The target was an RNA-binding protein from Candidatus Desantisbacteria, possibly a single domain of it.

Target sequence: MARREPEKIGDILKRVVRNLGIDARMREQTLFSIWNEVVGNKIAGHARPSHIRRGRLTVLVENSGYIQEYSFLKKELQRKLNAILDKAIIKEIVFRVG

Starting antibody Fv, with the heavy and light chains each numbered sequentially: VH: QVQLVESGGGVVQPGRSLRLSCAASGFTLSSNFMHWVRQAPGKGLEWVAIIILNGSNKYYADSVKGRFTISRDNSKNTLHLQMNSLRAEDTAIYYCARLIFDIVGDDISFAFDVWGQGTTVTVSS VL: QSVLTQPPSVSEAPRQRVTISCSGSSSNIGSDGVNWYQQFPGKAPKLLIYYNNKRSSGVSDRFSGSKSGTSASLAISGLQSEDEAYYYCAALDNSVSEFVFGGGTKLTVL

Modelled complex:
């Protein structure tokens, strides 16, 4: 039978921080799973999400020509993605070759 | 510019109450671990209380448990400390402070990175 | 007494190096990171060093920290008159379940 000890403040704080990391990864996983549906097969063929950091979504594109082409769509993509995520999490989209 | 500004200190008699406030600018209080830390005259720093980020769980030093209540007003971005049943040993400068964290390998570090200027509470007859 | 023990004062000549010790236990320094704060008279504390040896933003590389077992040390090289202040070590303590501070060390630059 396991003994119970009162939870120490250090353990509480570390658990809270670890849960923040889990939540962030879950939001990224959700984004990845719905990407093609939101942006369409044409865009998804040349662009993929990489990560979200401090409200910035980094999207990797095949070459710099797609940065120019997709820059016109930033606001609409931001709106669509935030609607699916059910929160205004994405503040900015940045395209990068990769 | 991240800033914390305390207010509400004063001179009170033992057994009375005071409510301290801390106004934050440049960041959202509810997304951060927020604390009160006090310093008695000519003495060192003493941690008083924490309110947990993204929630309402609260923890206190044994010296104030049952008498002090930390709280947060998210609409005004303010932190509060309700101090009841004040004693002479509660005389101190009270600072509000933000605790940041950093992930270092398998460990997590915690440090107070932003402090207010403090507000003085004097409990005397 | 403070859970973390520091000397009440240290002094050293300008341009020299000084160390400030912090002695704790397995329930604090022995199991958690150590922080160091600088406090000038009448001012709020300022974070200098976190997690044993990491400098906070804007802190001169003249300040360094180290930890060994249940003890920690803050070193200040190239001492300047503006380094005169109180210095506090701090850590989480798992025994009392609180953040704990040392009693503070007053640094005098001679």
């Amino acid at each position: 039978m396991a003994r119970r000890e009162p939870e120490k403040i250090g353990d509480i704080l570390k658990r809270v921080v670890r849960n923040l990391g889990i939540d962030a990864r879950m939001r990224e996983q959700t984004l990845f799973s719905i990407w093609n549906e939101v942006v369409g097969n044409k865009i998804a063929g040349h662009a993929r999400p990489s990560h979200i950091r401090r409200g910035r979504l980094t999207v990797l594109v095949e070459n710099s020509g797609y940065i120019q082409e997709y820059s016109f769509l930033k606001k609409e993509l931001q709106r669509k993605l935030n609607a699916i995520l059910d929160k205004a999490i994405i503040k900015e989209i940045v395209f990068r070759v990769g | 510019q991240v800033q914390l500004v305390e207010s509400g200190g004063g001179v009170v008699q033992p057994g009375r109450s005071l409510r301290l406030s801390c106004a934050a600018s440049g960041f959202t209080l509810s997304s951060n671990f927020m604390h009160w830390v006090r310093q008695a005259p000519g003495k060192g720093l003493e941690w008083v209380a924490i309110i947990i980020l993204n929630g309402s769980n609260k923890y206190y030093a044994d010296s104030v448990k049952g008498r002090f209540t930390i709280s947060r007003d998210n609409s005004k971005n303010t932190l509060h400390l309700q101090m009841n049943s004040l004693r002479a040993e509660d005389t101190a400068i009270y600072y509000c402070a933000r605790l940041i964290f950093d992930i270092v390998g398998d460990d997590i570090s915690f440090a107070f990175d932003v402090w207010g200027q403090g507000t003085t509470v004097t409990v005397s007859s | 007494q403070s859970v973390l023990t520091q000397p009440p004062s240290v002094s050293e000549a300008p341009r020299q190096r000084v160390t400030i010790s912090c002695s704790g236990s397995s329930s604090n320094i022995g199991s958690d990171g150590v922080n160091w704060y600088q406090q000038f008279p009448g001012k709020a504390p300022k974070l200098l060093i976190y997690y044993n040896n990491k400098r906070s933003s804007g802190v001169s590389d003249r300040f360094s920290g180290s930890k060994s077992g249940t003890s920690a040390s803050l070193a200040i090289s190239g001492l300047q008159s503006e380094d005169e202040a109180y210095y506090y070590c701090a850590a989480l303590d798992n025994s009392v379940s609180e953040f704990v501070f040392g009693g503070g060390t007053k640094l005098t630059v001679l």

Nothing was measured in a lab: every structure and every effect described here was predicted by computer.

Round 1 changed heavy phenylalanine 101 to isoleucine, and the predicted effect was negative. In CDR-H3, Phe101 had rested against target Val17 and Leu20. The variant could not be placed reliably on the target, so the smaller side chain's contacts were unknown. The starting antibody remained the parent sequence.

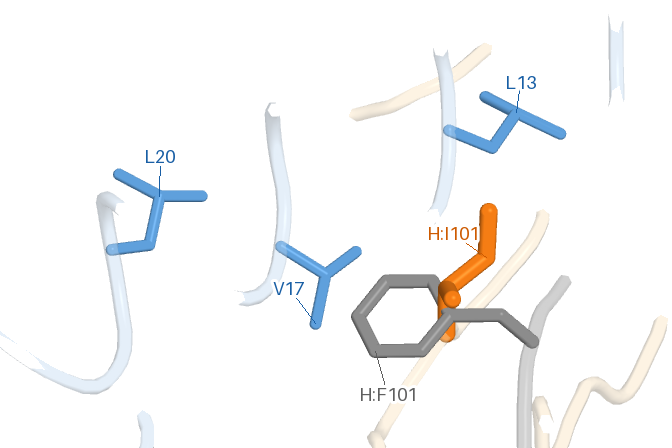
Heavy phenylalanine 101 to isoleucine near target Leu13, Val17 and Leu20, with the old side chain gray, the new one orange and the target's residues blue. Here and below, any dashes link polar atoms that lie close in one sampled model; the text counts only contacts that most of the models share.

Round 2 combined heavy leucine 53 to isoleucine, heavy phenylalanine 101 to isoleucine, heavy isoleucine 103 to valine and light asparagine 53 to arginine. This variant was predicted to bind better and became the parent sequence. Heavy Ile101 traded target Leu20 for Ile22 and Met26 while keeping Val17. Heavy position 103, which had only grazed target Val17, now lay against Asp23, Met26 and Arg27. Heavy Ile53 kept target Leu20 but left Val16, and light Arg53 came just within reach of target Asp86. The heavy Gly105 backbone gained a hydrogen bond to target Arg27, while heavy Asp107 lost its salt bridge to target Lys14. CDR-H3 appeared to have settled across more of the helical surface, though no single replacement could be credited.

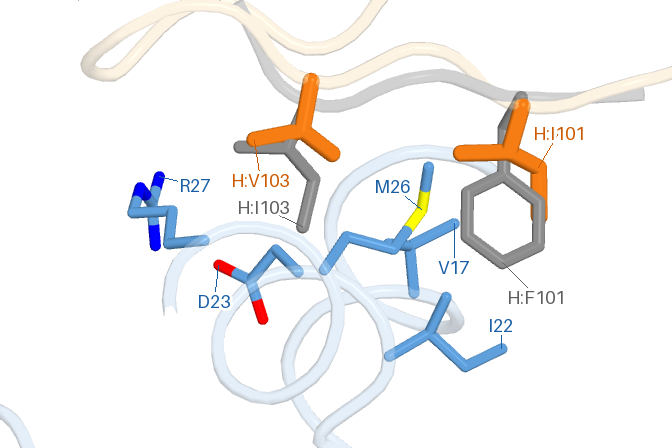
Heavy phenylalanine 101 to isoleucine and isoleucine 103 to valine near target Val17, Ile22, Asp23, Met26 and Arg27, with the old binder laid onto the new pose.

Round 3 changed heavy leucine 99 to histidine and heavy isoleucine 101 to proline, with a strongly negative predicted effect. Leu99 had brushed target Leu13, and Ile101 had covered target Val17, Ile22 and Met26. No dependable pose emerged. Histidine is more polar than leucine and proline constrains the backbone, so either could have unsettled this nonpolar contact.

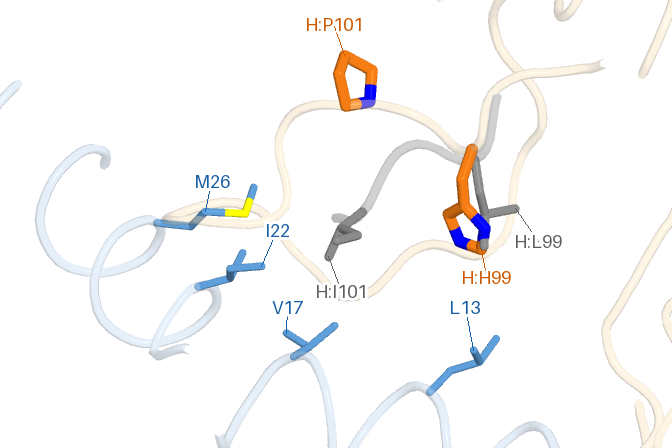
Heavy isoleucine 101 to proline and leucine 99 to histidine near target Leu13, Val17, Ile22 and Met26, with the variant laid onto the earlier design's pose.

Round 4 changed heavy isoleucine 53 to tryptophan and heavy leucine 99 to tyrosine. The antibody was predicted to bind much worse, and its position on the target was uncertain. Large rings had replaced aliphatic side chains next to target Leu20 and Leu13, respectively, which suggested crowding at one or both sites.

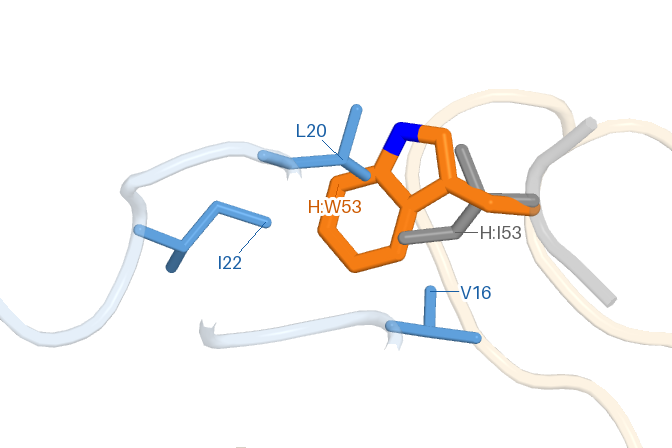
Heavy isoleucine 53 to tryptophan near target Val16, Leu20 and Ile22.

Round 5 returned heavy isoleucine 101 to phenylalanine, and the predicted effect was negative. The ring kept target Val17 but lost Ile22 and Met26. Heavy Ile53 came off target Leu20, and light Asn94 lost its contacts with target Lys8 and Gly10, although the salt bridge from heavy Asp107 to target Lys14 returned. Together with round 1, this showed that isoleucine's advantage at position 101 depended on the accompanying replacements.

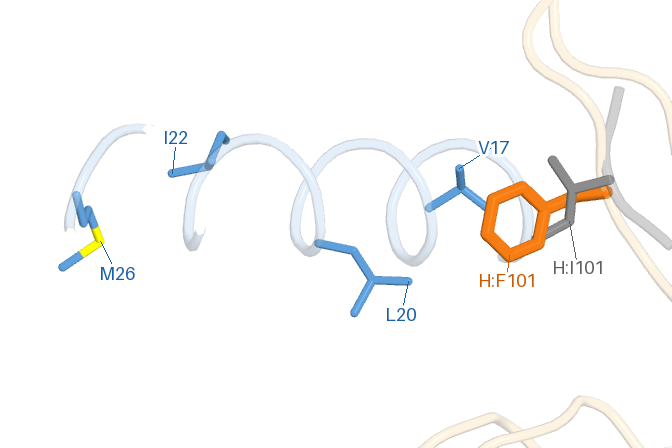
Heavy isoleucine 101 to phenylalanine near target Val17, Leu20, Ile22 and Met26.

Round 6 changed heavy isoleucine 100 to methionine and heavy aspartate 102 to valine. The predicted effect was positive, and both were carried into the parent sequence. Position 100 had no lasting target contact before or after, and position 102 lost its faint touch on target Met26. The contacts did not explain the gain, which might have come from a change in the shape or charge of CDR-H3.

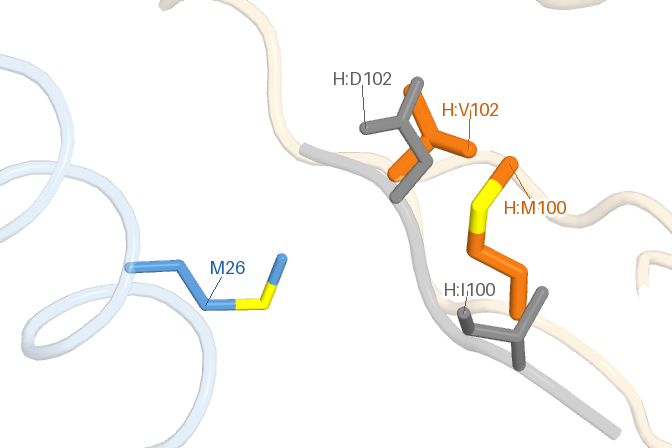
Heavy aspartate 102 to valine and isoleucine 100 to methionine near target Met26.

Round 7 made four heavy replacements: phenylalanine 33 to tryptophan, isoleucine 50 to valine, isoleucine 101 to tyrosine and glycine 105 to glutamate. Predicted binding was far worse, with no trustworthy pose. Phe33 in CDR-H1 had covered target Leu13, Val16 and Val17, with Ile50 also on Leu13 and Ile101 on Val17, Ile22 and Met26. Resizing all three may have spoiled a close hydrophobic fit. Glutamate could also have restricted the backbone where Gly105 had bonded to target Arg27.

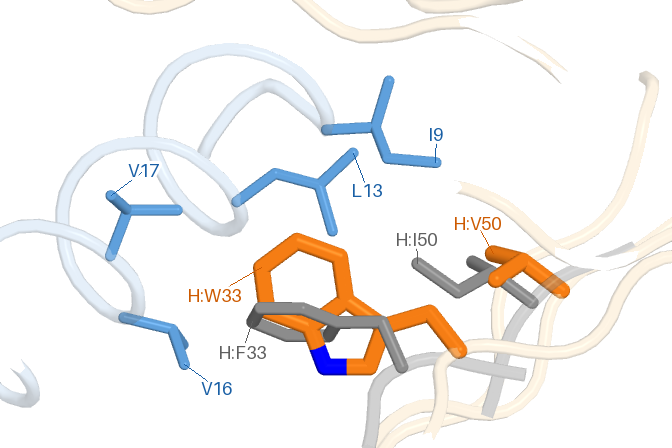
Heavy phenylalanine 33 to tryptophan and isoleucine 50 to valine near target Ile9, Leu13, Val16 and Val17.

Round 8 changed light lysine 54 to leucine, which was predicted to bind better and joined the parent sequence. The lysine in CDR-L2 had found no stable partner, whereas leucine settled against target Ile84 and Leu85, a nonpolar patch likely to favor an uncharged, greasy side chain. CDR-H3 also engaged further: heavy Val104 met target Leu85 and Lys87, and the heavy Val103 backbone formed a hydrogen bond to target Thr30. Heavy Ile108 lost contact with target Asp23.

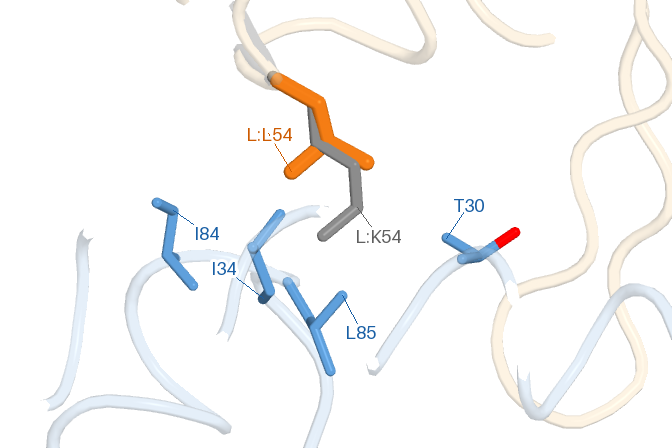
Light lysine 54 to leucine near target Thr30, Ile34, Ile84 and Leu85, with the old binder laid onto the new pose.

Round 9 combined heavy glycine 105 to leucine, heavy phenylalanine 110 to valine, light tyrosine 50 to threonine and light arginine 53 to proline. The predicted effect was strongly negative, and the complex could not be modelled with confidence. Heavy Gly105 had bonded to target Arg27, and heavy Phe110 had spanned target Leu13, Lys14 and Val17. Light Tyr50 had made a hydrogen bond to target Ser33, while light Arg53 by now lay against target Ile84 and formed a salt bridge with Asp86. Lost reach, lost charge or a stiffer loop could each have contributed.

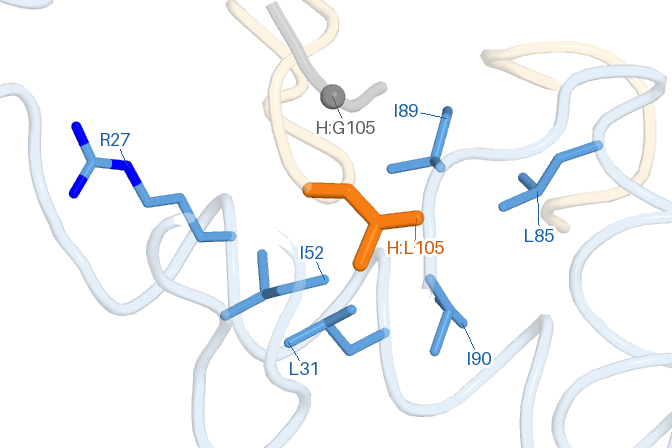
Heavy glycine 105 to leucine near target Arg27, Leu31, Ile52, Leu85, Ile89 and Ile90.

Round 10 changed heavy tyrosine 59 to proline, with an essentially neutral predicted effect. Tyr59 in CDR-H2 had contacted target Ile12, and proline met Ile9 instead. Heavy Ile52 and Asn57 took over target Ile12, and light Phe99 reached Ile9, so neighbors apparently compensated for the missing ring. The parent sequence kept tyrosine.

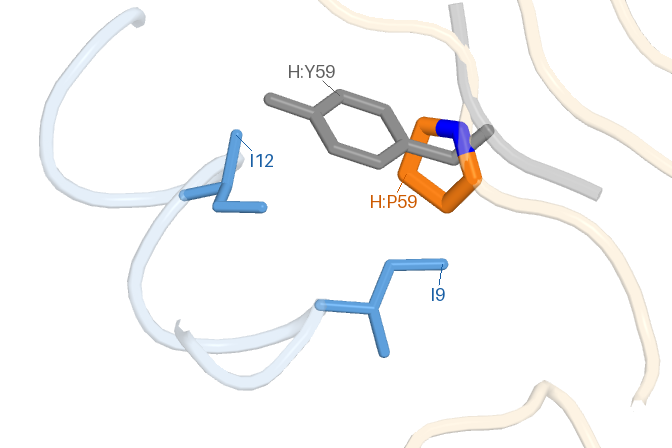
Heavy tyrosine 59 to proline near target Ile9 and Ile12.

Round 11 changed heavy isoleucine 52 to leucine and heavy isoleucine 101 to tyrosine, and the pair was predicted to bind worse. Ile52 had sat firmly on target Val16, whereas leucine only skimmed Ile12, Leu13 and Val16. Tyr101 added target Leu20 and Ile22 to the parent's Val17 and Met26. New contacts included a salt bridge from heavy Asp106 to target Arg27, but heavy Val103 left target Asp23, heavy Val104 left Lys87, and light Tyr50 lost its bond to Ser33. The ring's wider reach may have come at the expense of fit elsewhere.

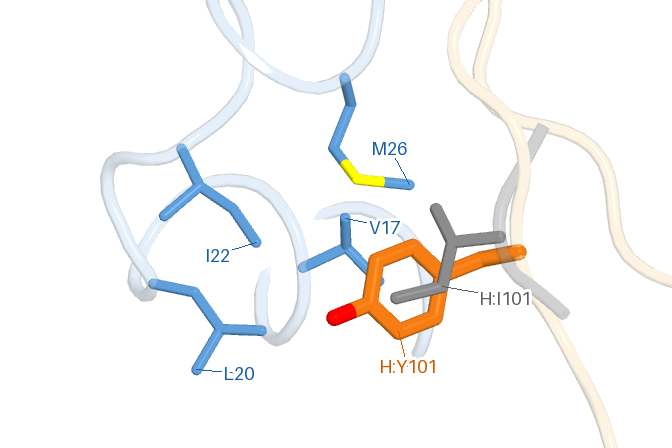
Heavy isoleucine 101 to tyrosine near target Val17, Leu20, Ile22 and Met26.

Round 12 changed heavy valine 104 to serine and heavy glycine 105 to arginine. A large negative effect was predicted. Val104 had nestled against target Leu85, Lys87 and Ile89, and the small, polar serine held none of them. Arg105 preserved the backbone hydrogen bond to target Arg27, though it added positive charge near that basic residue. Heavy Asp107 switched its salt bridge from target Lys87 to Lys14, and light Tyr50 lost target Ser33. The loop seemed to have let go of the patch around target Leu85.

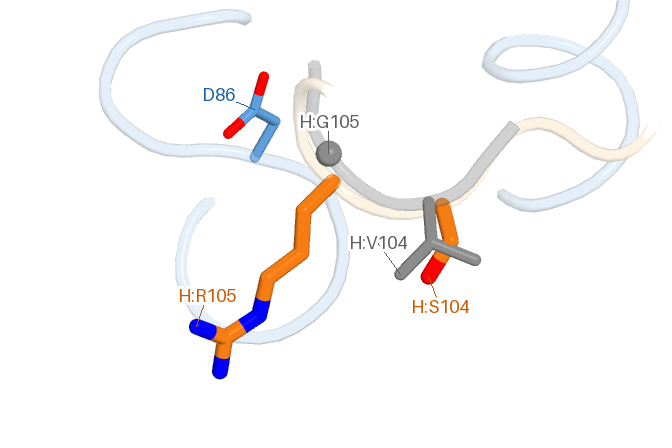
Heavy glycine 105 to arginine and valine 104 to serine near target Asp86, with the old binder laid onto the new pose.

Round 13 combined heavy aspartate 106 to serine, heavy aspartate 107 to isoleucine, light leucine 92 to glutamate and light asparagine 94 to isoleucine. The variant was predicted to bind much worse. Heavy position 106 stayed marginal, while heavy Ile107 contacted target Leu85, Lys87 and Ile89 but could not form the salt bridge to Lys87. In CDR-L3, Glu92 only grazed target Gly10, where leucine had fitted closely. Light Ile94 kept target Lys8 but lost the hydrogen bonds to Asp11 and the Gly10 backbone. Despite some new contacts elsewhere, heavy Trp47, Ile101 and Val103 lost target Ile9, Met26 and Asp23, respectively. Added nonpolar surface apparently did not make up for these losses.

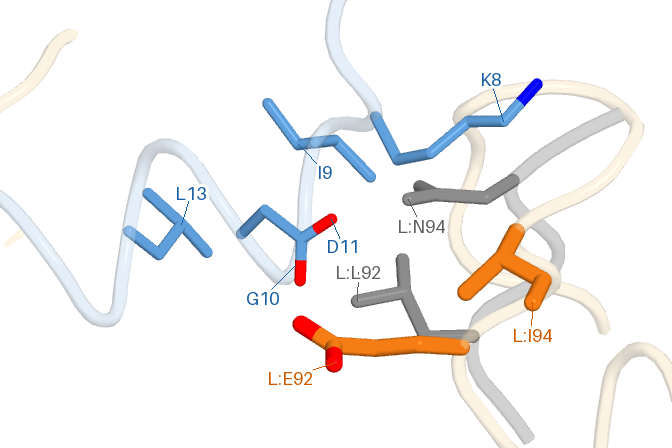
Light asparagine 94 to isoleucine and leucine 92 to glutamate near target Lys8, Ile9, Gly10, Asp11 and Leu13.

Round 14 changed heavy valine 103 to methionine, for which the predicted effect was negative. Both side chains lay against target Asp23, Met26 and Arg27, the backbone bond to Thr30 survived, and heavy Asp106 gained a salt bridge to target Arg27. The contacts gave no clear reason for the decline, although a long, flexible side chain may have suited the site less well than compact valine.

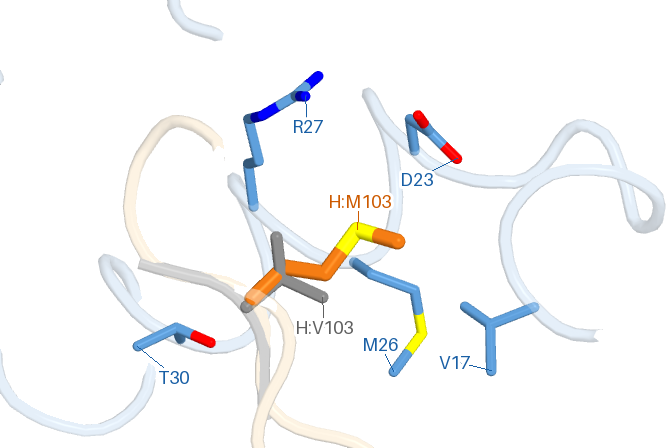
Heavy valine 103 to methionine near target Val17, Asp23, Met26, Arg27 and Thr30.

Round 15 changed light aspartate 32 to proline and left predicted binding about the same. The salt bridge from this CDR-L1 position to target Lys14 disappeared, and heavy Asp107 no longer lay closely against target Lys87. The bridge to Lys14 therefore seemed to contribute little. The parent sequence retained aspartate.

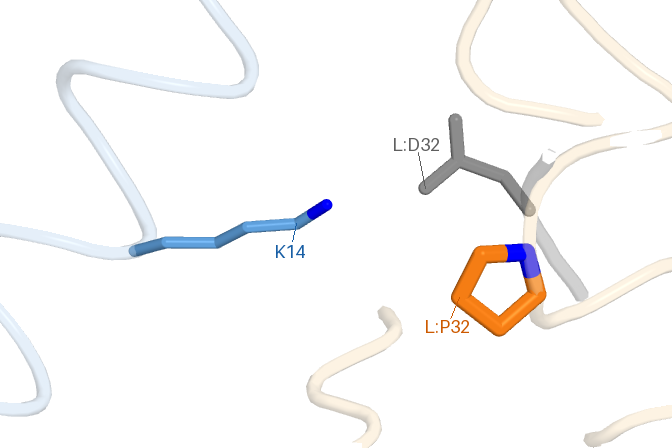
Light aspartate 32 to proline near target Lys14.

Round 16 changed heavy aspartate 107 to serine and light leucine 54 to glutamate, with a strongly negative predicted effect. Neither new residue held onto the target. Heavy Asp106 took over the salt bridge to target Lys87, but light position 54 left target Ile84 and Leu85. The heavy Val103 and Val104 contacts gained in round 8 vanished too. Like lysine, glutamate was probably a poor match for this nonpolar patch, although the serine may have shared responsibility.

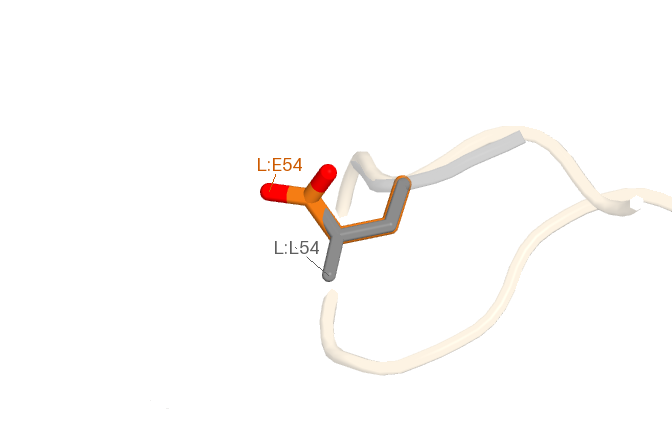
Light leucine 54 to glutamate, with the old binder laid onto the new pose and no target residue close enough to be drawn.

Round 17 changed heavy isoleucine 108 to glutamate, and the antibody was predicted to bind far worse. Ile108 had lain along target Lys14, Val17 and Arg18. Glutamate kept Lys14 and formed a salt bridge with Arg18, but lost Val17. Light Asp32 also lost its bridge to target Lys14, while light Phe99 gained target Ile9. Despite the basic residues on either side, covering Val17 with a nonpolar side chain seemed to matter more than pairing charges.

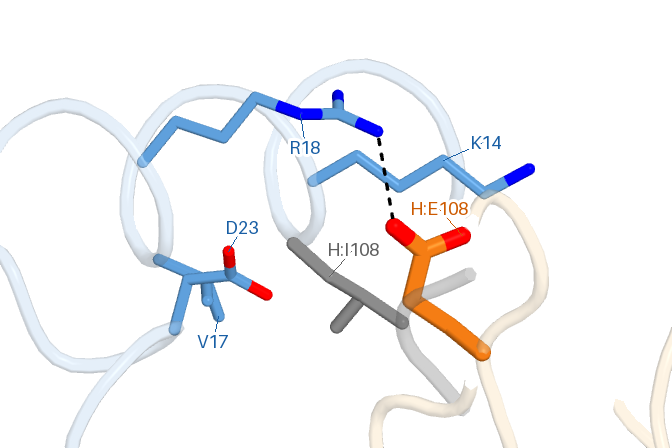
Heavy isoleucine 108 to glutamate near target Lys14, Val17, Arg18 and Asp23.

The best design was the parent sequence established in round 8, carrying heavy Ile53, Met100, Ile101, Val102 and Val103 with light Arg53 and Leu54. It was predicted to bind far better than the starting antibody, with moderate confidence in the modelled interface.

Final sequence: VH: QVQLVESGGGVVQPGRSLRLSCAASGFTLSSNFMHWVRQAPGKGLEWVAIIIINGSNKYYADSVKGRFTISRDNSKNTLHLQMNSLRAEDTAIYYCARLMIVVVGDDISFAFDVWGQGTTVTVSS VL: QSVLTQPPSVSEAPRQRVTISCSGSSSNIGSDGVNWYQQFPGKAPKLLIYYNRLRSSGVSDRFSGSKSGTSASLAISGLQSEDEAYYYCAALDNSVSEFVFGGGTKLTVL

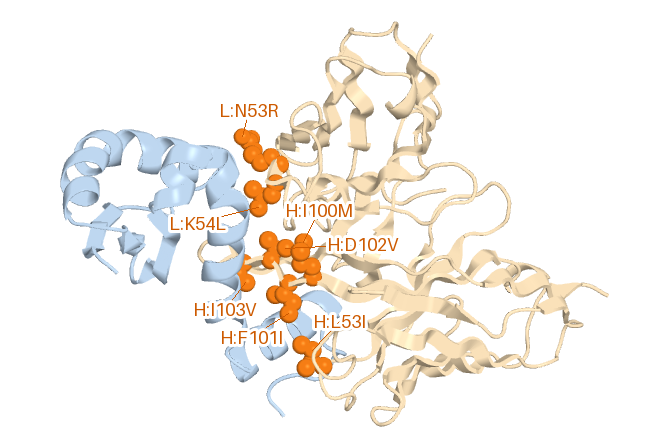
The whole final complex, with the target pale blue, the binder pale orange and the side chains that differ from the start as orange spheres.

The predictions favored a binder that covered two nonpolar areas of this target. The first, running from target Ile9 through Leu13, Val16, Val17 and Leu20 to Met26, was met by aromatic heavy Phe33, Trp47 and Phe110 and light Phe99, along with isoleucines at heavy positions 50, 52, 53, 101 and 108. Isoleucine at 101 was favored only with the other round 2 replacements, and valine was preferred to methionine at heavy 103. The second area, around target Ile84, Leu85 and Ile89, suited aliphatic side chains at light 54 and heavy 104.

Polar contacts bordered these areas in the favored model: light Asn94 with target Gly10 and Asp11, light Tyr50 with Ser33, light Arg53 with Asp86, heavy Asp107 with Lys87, and the CDR-H3 backbone with Arg27 and Thr30. Their individual worth was not isolated, while light Asp32 and heavy Tyr59 appeared replaceable. The predictions argued most clearly against charge at heavy 108, even with a salt bridge on offer, and at light 54. More tentatively, because the replacements came in groups, they disfavored larger rings at heavy 33, 53 and 99, a small polar residue at heavy 104, and bulky substitutes for heavy Gly105.